The binder covers a patch made mostly of loops, with a stretch of helix and a few strand residues, on a putative restriction endonuclease domain-containing protein from Gammaproteobacteria. This surface mixes exposed backbone with charged and hydrophobic side chains.

Target sequence: MNELIEEIETDESDEVREMPSRNHSFTQARITCLFSNDERFSPFVELSLDVSQMELSQFGLKIKDEIIPDICLYPNSVGFNDDEDELKMQEMPLLAVEIISPKQAISDILAKFKAYFALGIKSCWLVVPPIKTVAVYSQPSHYKTFVMDMTEVIDEVMDIRLPIQKIFR

Starting binder, a nanobody (VHH): QLQLVESGGGLVQAGGSMRLSCAASGTFDIHQMGWHRQAPGKQRELVAKIANEYKRYDDSVKGRFTISRDNTKNTVYLQMNSLKVEDTAVYYCAADLLTYTGELYWGQGTQVTVSS

This is the structural model for those sequences.
């Protein structure tokens, strides 16, 4: 007779730490793989950024000490560290990606983008799997949208071009 | 070519104050600016940086130093209060451009010497 083991549930912030859906997780893996082919950058997934020196409540965010992009890019000089394994990165990435899940509002992600730009991140991607769309932000109020009938997602600040058909398939 | 010109260094008594300035010249989109320092026999280390609204300080200077930026002049300042002998170093201005690289551009450095 097998006994059921009761799982321990963890408490998560409703505004920043949504559990990934099937399409969120799939899309995150696709984009990360495409980024990994670009030797200029080191991609990270679910990396905690130390924001303890900034008051995020000014952006309507309820988080205190960390913010976690779905994907972020650092220069290739930042990667695996044999000497130190930081729990929270003090240096900010060049680019942050947020992939919307079914229970997430776009306004919550745009609040995170305001924080990312205030932190000095150079570019932010909003990825919307249900409509197979990527919006590339160069400022909180300036973006370009890319859809599946186009060839590439283009980020001019980062000099990145990714085949959009490979992101959602 | 981006040029960074520091000013304001010199000799100061422990417990005193000093303000460093760094002006960026050229036709470049400066993304963020900051100050690093190198004490004799040590590696160059971050002191403070400012990107848009975010200011980050090394723990050893937090509460004593203040970074600020005048975006109309592309000038960054470091106000140093309650100076200690261990703050003695060459202070370097650094700048990052709004491009895909993370490479920093450096000024020539200015000596700060804190005497007891």
């Amino acid at each position: 007779m097998n006994e059921l083991i009761e799982e321990i549930e963890t408490d998560e912030s409703d505004e920043v730490r949504e559990m990934p859906s099937r399409n969120h997780s799939f899309t995150q893996a696709r984009i990360t793989c495409l980024f990994s082919n670009d030797e200029r950058f080191s991609p990270f997934v679910e990396l905690s950024l130390d924001v303890s020196q900034m008051e995020l409540s000014q952006f309507g965010l309820k988080i205190k000490d960390e913010i976690i992009p779905d994907i972020c890019l650092y220069p290739n000089s930042v990667g695996f560290n044999d000497d130190e394994d930081e729990l929270k990165m003090q240096e900010m990435p060049l680019l942050a990606v947020e992939i919307i899940s079914p229970k997430q509002a776009i306004s919550d992600i745009l609040a995170k983008f305001k924080a990312y730009f205030a932190l000095g991140i150079k570019s932010c991607w909003l990825v919307v799997p249900p409509i197979k769309t990527v919006a590339v932000y160069s400022q909180p109020s300036h973006y370009k949208t890319f859809v599946m009938d186009m060839t590439e997602v283009i980020d001019e600040v980062m000099d990145i071009r990714l085949p959009i058909q490979k992101i959602f398939r | 070519q981006l040029q960074l010109v520091e000013s304001g260094g010199g000799l100061v008594q422990a417990g005193g104050s000093m303000r460093l300035s760094c002006a960026a010249s050229g036709t470049f989109d400066i993304h963020q600016m900051g100050w690093h320092r190198q004490a004799p026999g040590k590696q160059r280390e971050l002191v403070a940086k400012i990107a848009n609204e975010y200011k980050r300080y090394d723990d050893s200077v937090k509460g004593r130093f203040t970074i600020s930026r005048d975006n109309t002049k592309n000038t960054v300042y470091l106000q140093m209060n309650s100076l200690k002998v261990e703050d003695t170093a060459v202070y370097y201005c650094a700048a990052d451009l709004l491009t895909y690289t993370g490479e920093l551009y450096w000024g020539q450095g200015t000596q700060v010497t804190v005497s007891s």

Numbering runs sequentially along each chain and follows no antibody scheme. At the start, the binder's CDR1 lies against target G120 and K122. CDR2 meets the target helix at F117 to L119 and the loops around Q53 and E91, while CDR3 reaches from target K122 to F41 and V157. Every structure and effect described here is computed rather than measured.

Trial 1 is K55->N, in CDR2. Predicted recognition of the target is about equal to that of the starting design, which is retained. Lysine and asparagine both only graze target Q53, so there seems to be little to lose.

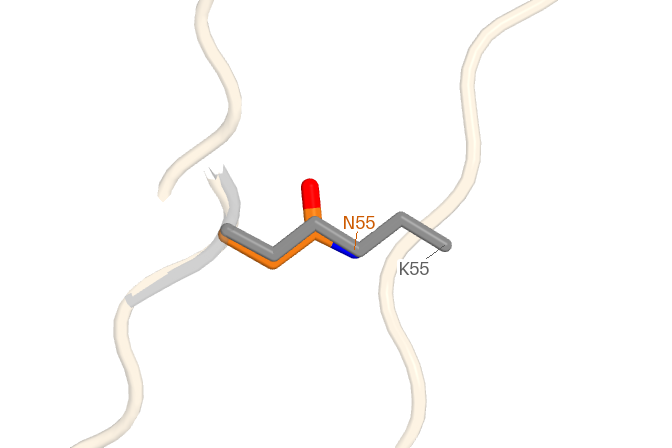
Binder swap K55->N, with the old side chain gray and the new one orange; target residues, blue in close-ups, are too distant to appear. Each close-up shows one of several predicted models, with close polar atoms joined by dashes; only those that persist from model to model count as bonds in the text.

Trial 2 is L98->V, in CDR3. As I read the prediction, this is a large gain for binding. Leucine rests against target K122 and V157, whereas valine only brushes them. Binder T99 loses its backbone hydrogen bond to target K122, but binder Y100 gains contact with target L94. The smaller, beta-branched residue may let the loop settle more favorably. V98 is carried forward.

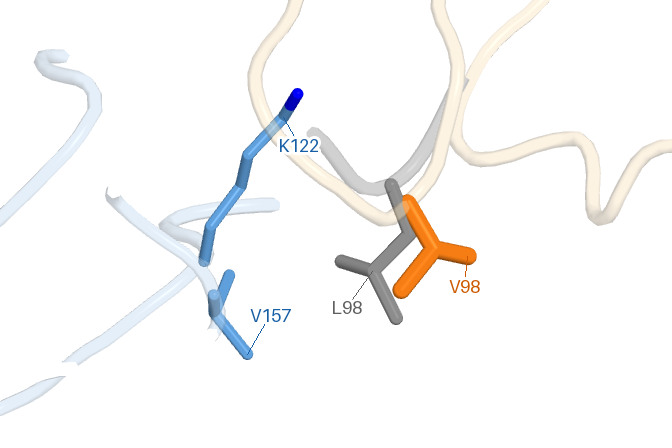
Binder swap L98->V beside target K122 and V157.

Trial 3 is A51->W, in CDR2. This variant is expected to bind less tightly than the best design so far. Alanine skims target A118, L119 and G120; tryptophan presses on all three and hydrogen bonds to the A118 backbone. Binder Y54 gains contact with target A118 but leaves target Q53, binder H31 leaves target K122, and binder N52 loses its hydrogen bond to target F117. The large ring probably unsettles its neighbors.

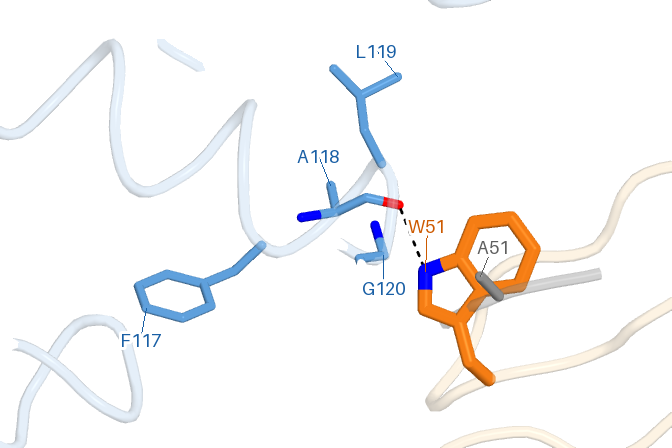
Binder swap A51->W with target F117, A118, L119 and G120.

Trial 4 is H31->V, in CDR1. Modelled recognition is on a par with the best design so far, and H31 stays. Histidine hydrogen bonds to the backbone of target G120 and lies against G120 and K122. Valine keeps only the packing against G120, which suggests that the hydrogen bond is dispensable.

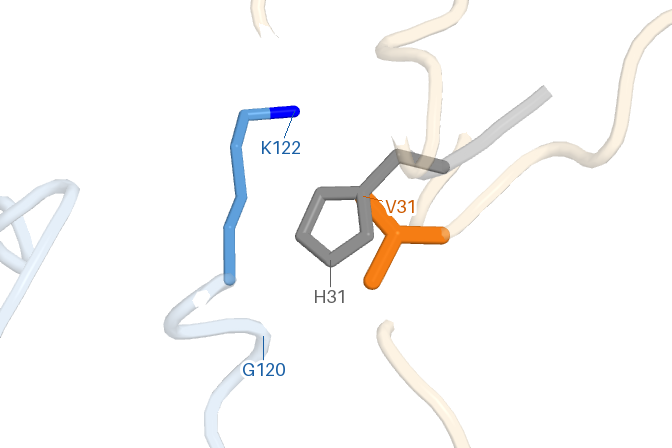
Binder swap H31->V next to target G120 and K122.

Trial 5 is D96->S, in CDR3. I read it as a predicted loss for binding. Aspartate forms a salt bridge with target K122, while neutral serine finds no lasting partner. The interface rearranges: binder D29 takes up that lysine, binder Q32 bonds to target E91, and binder H31 moves from target G120 to L94. Binder L97 and Y100 lose their holds on target K122 and L94, respectively. The original bridge apparently helps position CDR3.

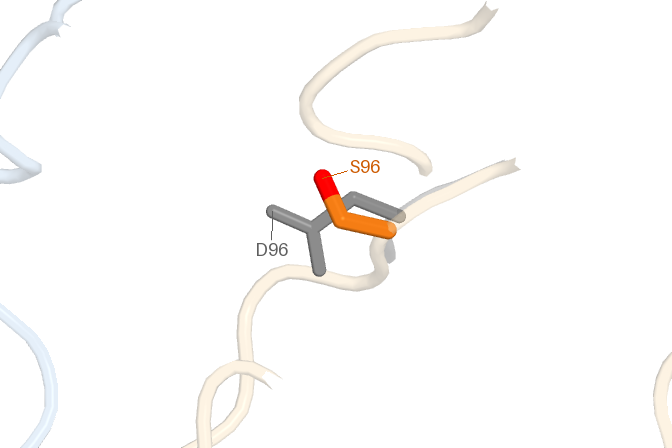
Binder swap D96->S, with the old binder laid onto the new pose.

Trial 6 is Y54->L, in CDR2. Taken alone, the swap is predicted to loosen binding. Tyrosine nestles among target Q53, M54, M92 and L119, and its backbone hydrogen bonds to that of target A118. Leucine retains only target M54 and L119. It seems that hydrophobic character cannot replace the reach of a broad, flat ring.

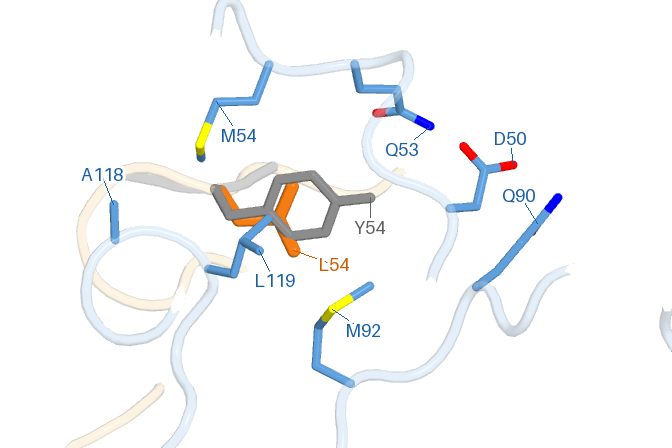
Binder swap Y54->L among target Q53, M54, M92, A118 and L119.

Trial 7 is V98->P. Computed recognition is poorer than in the best design so far. Both residues make only glancing contact with target K122 and V157, so the contacts do not explain the result. Proline restricts the backbone and lacks an amide hydrogen, either of which could disturb CDR3.

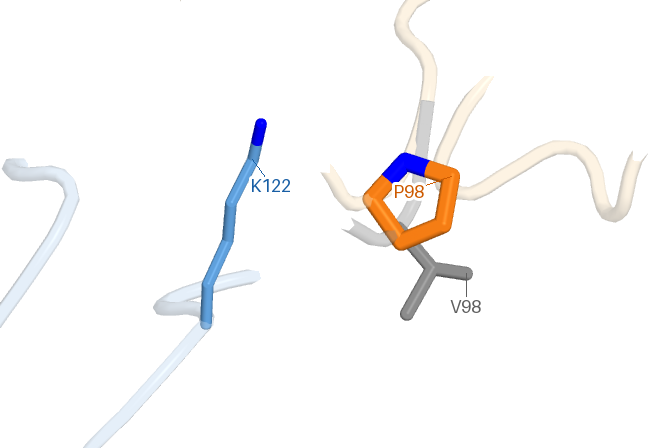
Binder swap V98->P near target K122.

Trial 8 is V98->W. The way I see it, this is a large loss for predicted binding. Unlike valine, tryptophan packs closely against target L94, K122 and M158. Binder Y100 picks up target R40, but gives up target L94 and its backbone hydrogen bond with target V157. The likely lesson is that a big side chain can win contacts at the expense of a more useful neighbor.

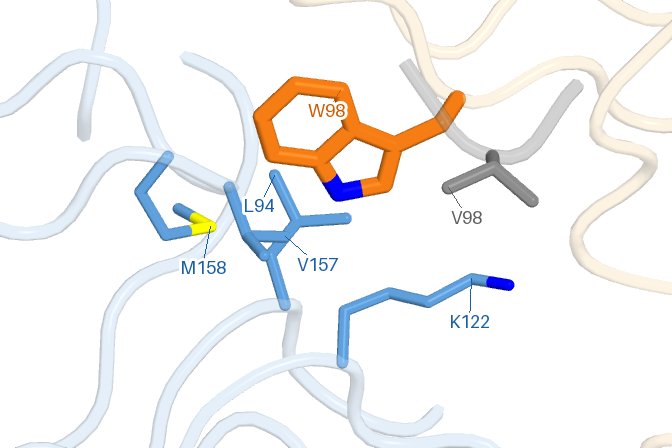
Binder swap V98->W with target L94, K122, V157 and M158, the old binder laid onto the new pose.

Trial 9 is A51->L. By the prediction, this variant may well bind as tightly as the best design so far, which keeps A51. Like alanine, leucine touches the target lightly, now at F117, A118 and G120. Binder H31 loses its bond to target G120 and its contact with K122, and binder N52 loses its bond to target F117. The last two losses also occur with tryptophan here, so they alone are unlikely to explain trial 3.

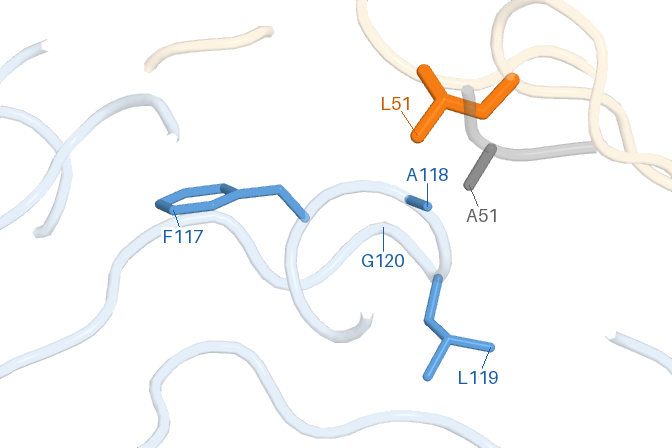
Binder swap A51->L alongside target F117 through G120.

Trial 10 is H31->Y. Predicted recognition is far poorer than in the best design so far. Histidine fits against target G120 and K122, but the tyrosine variant cannot be placed reliably, so its contacts are unknown. Since valine is tolerated, excess size is a plausible cause.

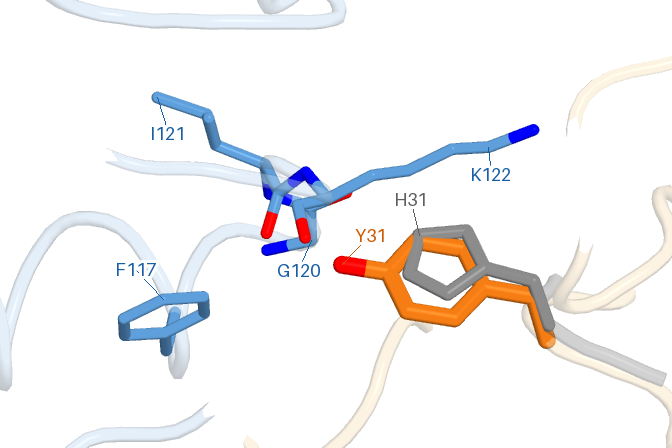
Binder swap H31->Y with target F117, G120, I121 and K122.

Trial 11 is L97->K, in CDR3. I take it as a non-event for modelled binding, and L97 stays. Either residue hydrogen bonds to target K122 through its own backbone, which may be why such different side chains serve equally.

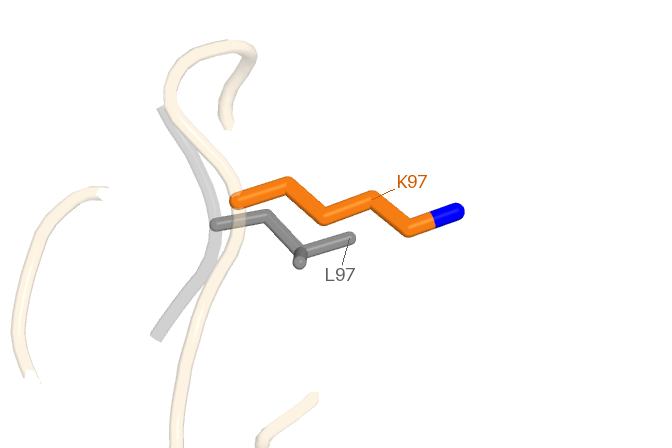
Binder swap L97->K, with no target residue near enough to draw.

Trial 12 is V98->E. This variant is expected to bind far less tightly than the best design so far. Glutamate, like valine, only skirts target K122 and V157, and it forms no salt bridge with the lysine. The contacts leave the drop unexplained, though an unpaired charge at an interface can be costly.

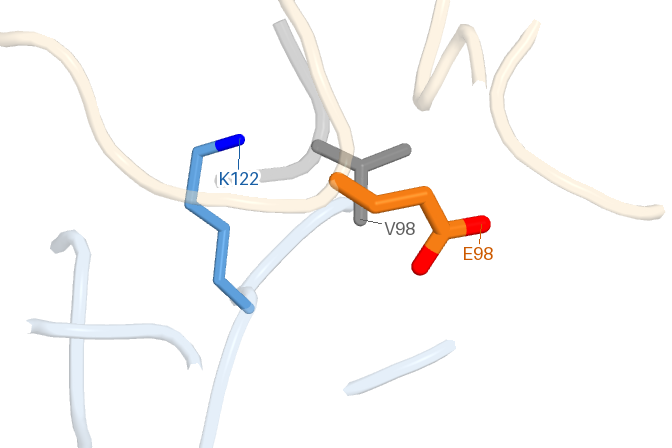
Binder swap V98->E beside target K122.

Trial 13 is Y54->I. Here computed recognition falls far below that of the best design so far. Isoleucine keeps target M54 and L119 but loses Q53, M92 and the backbone bond with A118, just as leucine does. The contacts do not say why it fares worse than leucine; branching close to the backbone may add strain.

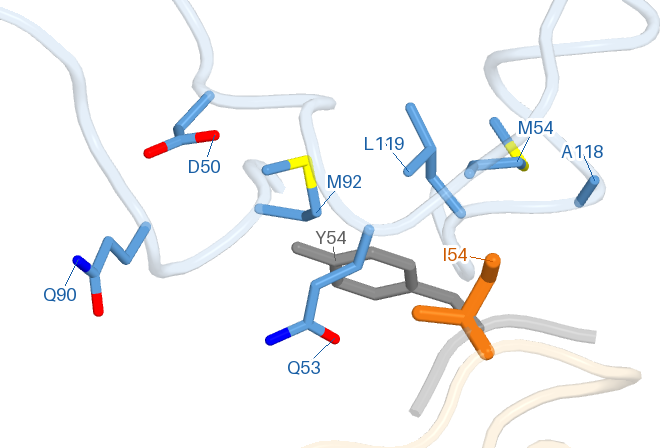
Binder swap Y54->I among target Q53, M54, M92, A118 and L119.

Trial 14 is A51->D. To my eye, the prediction shows a loss for binding. In place of alanine's light contacts, aspartate hydrogen bonds to the backbone of target G120. Binder N52 again loses its bond to target F117, and binder Y54 leaves target Q53. That second loss is shared with tryptophan but not with the tolerated leucine, so disturbing Y54 may be the real cost.

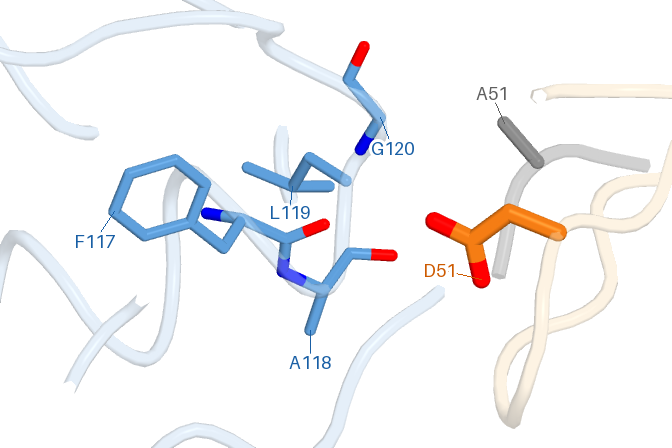
Binder swap A51->D with target F117, A118, L119 and G120.

Trial 15 is E53->L, in CDR2. Taken alone, this swap is predicted to tighten binding over the best design so far. Leucine keeps glutamate's backbone hydrogen bond with target A118 and adds packing against that alanine, a natural partner for a nonpolar side chain. Binder Y54 also gains a hydrogen bond to the backbone of target Q90, and binder R56 comes against target E91. CDR2 appears to sit more snugly, and L53 is carried forward with V98.

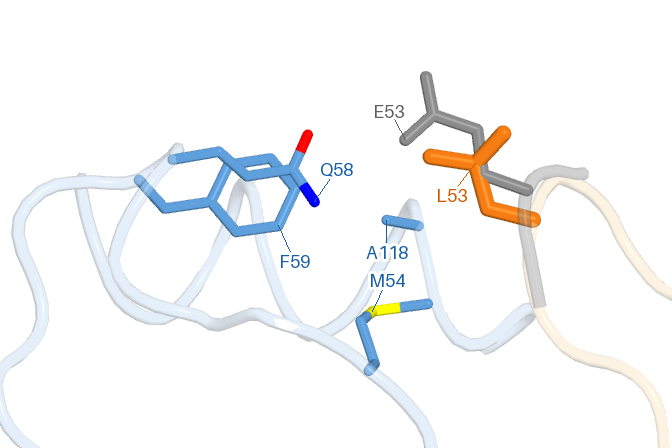
Binder swap E53->L with target M54, Q58, F59 and A118.

Trial 16 is Q32->A, in CDR1. Predicted recognition improves over the best design so far. Neither residue makes a persistent target contact, so the effect is probably indirect. The backbone bond between binder Y54 and target A118, seen in earlier designs, is regained, and perhaps the smaller side chain gives the loops room to settle. A32 is kept.

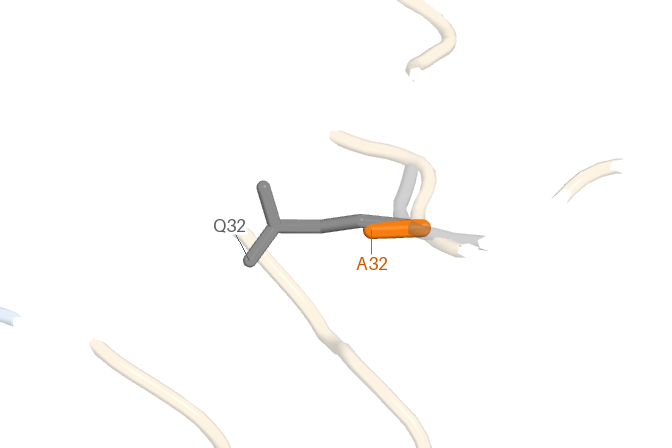
Binder swap Q32->A, with no target residue close enough to show.

Trial 17 is D96->W. I count it as a large predicted loss for binding. The swap removes the charge that pairs with target K122 and inserts a bulky ring, and no dependable pose emerges. Together with the serine result, this suggests that the salt bridge matters, with bulk perhaps adding a further penalty.

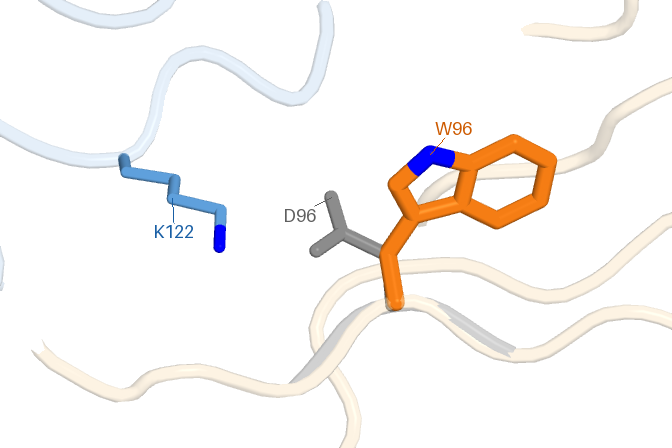
Binder swap D96->W near target K122, the variant laid onto the earlier design's pose.

The best design overall is Q32->A/E53->L/L98->V. It is predicted to bind far better than the start, and its interface is modelled with confidence.

Final sequence: QLQLVESGGGLVQAGGSMRLSCAASGTFDIHAMGWHRQAPGKQRELVAKIANLYKRYDDSVKGRFTISRDNTKNTVYLQMNSLKVEDTAVYYCAADLVTYTGELYWGQGTQVTVSS

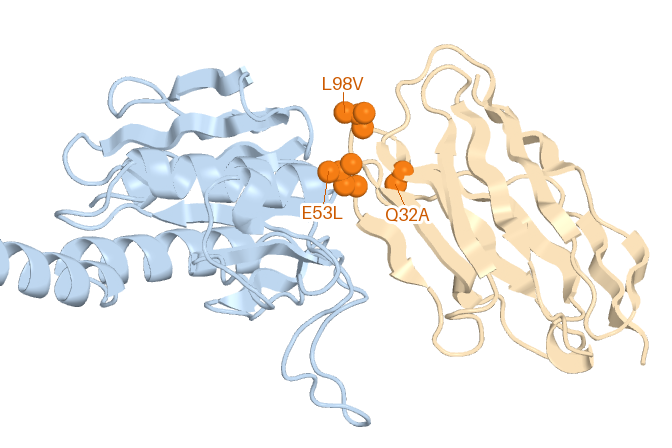
The whole final complex, with the target pale blue, the binder pale orange and the side chains that differ from the start as orange spheres.

For this target, the predictions favor a binder with tyrosine at 54, spread across target Q53, M92 and L119, and aspartate at 96, paired with target K122. Binder Y100 covers target F41, L94 and M158, and binder K49 and R56 form salt bridges with target E91, though no trial tests these three positions. Around this core, the favored binder residues are a nonpolar leucine at 53, a compact valine at 98 and a small alanine at 32. Binder positions 55 and 97, which touch the target through their backbones, each tolerate the one swap tried.

The predictions argue against aliphatic replacements at binder position 54, loss of the acid at 96, tyrosine at 31, tryptophan or aspartate at 51, and bulk, negative charge or proline at 98. Extra contacts at one position appear to help only when the neighboring tyrosines keep their places on the target.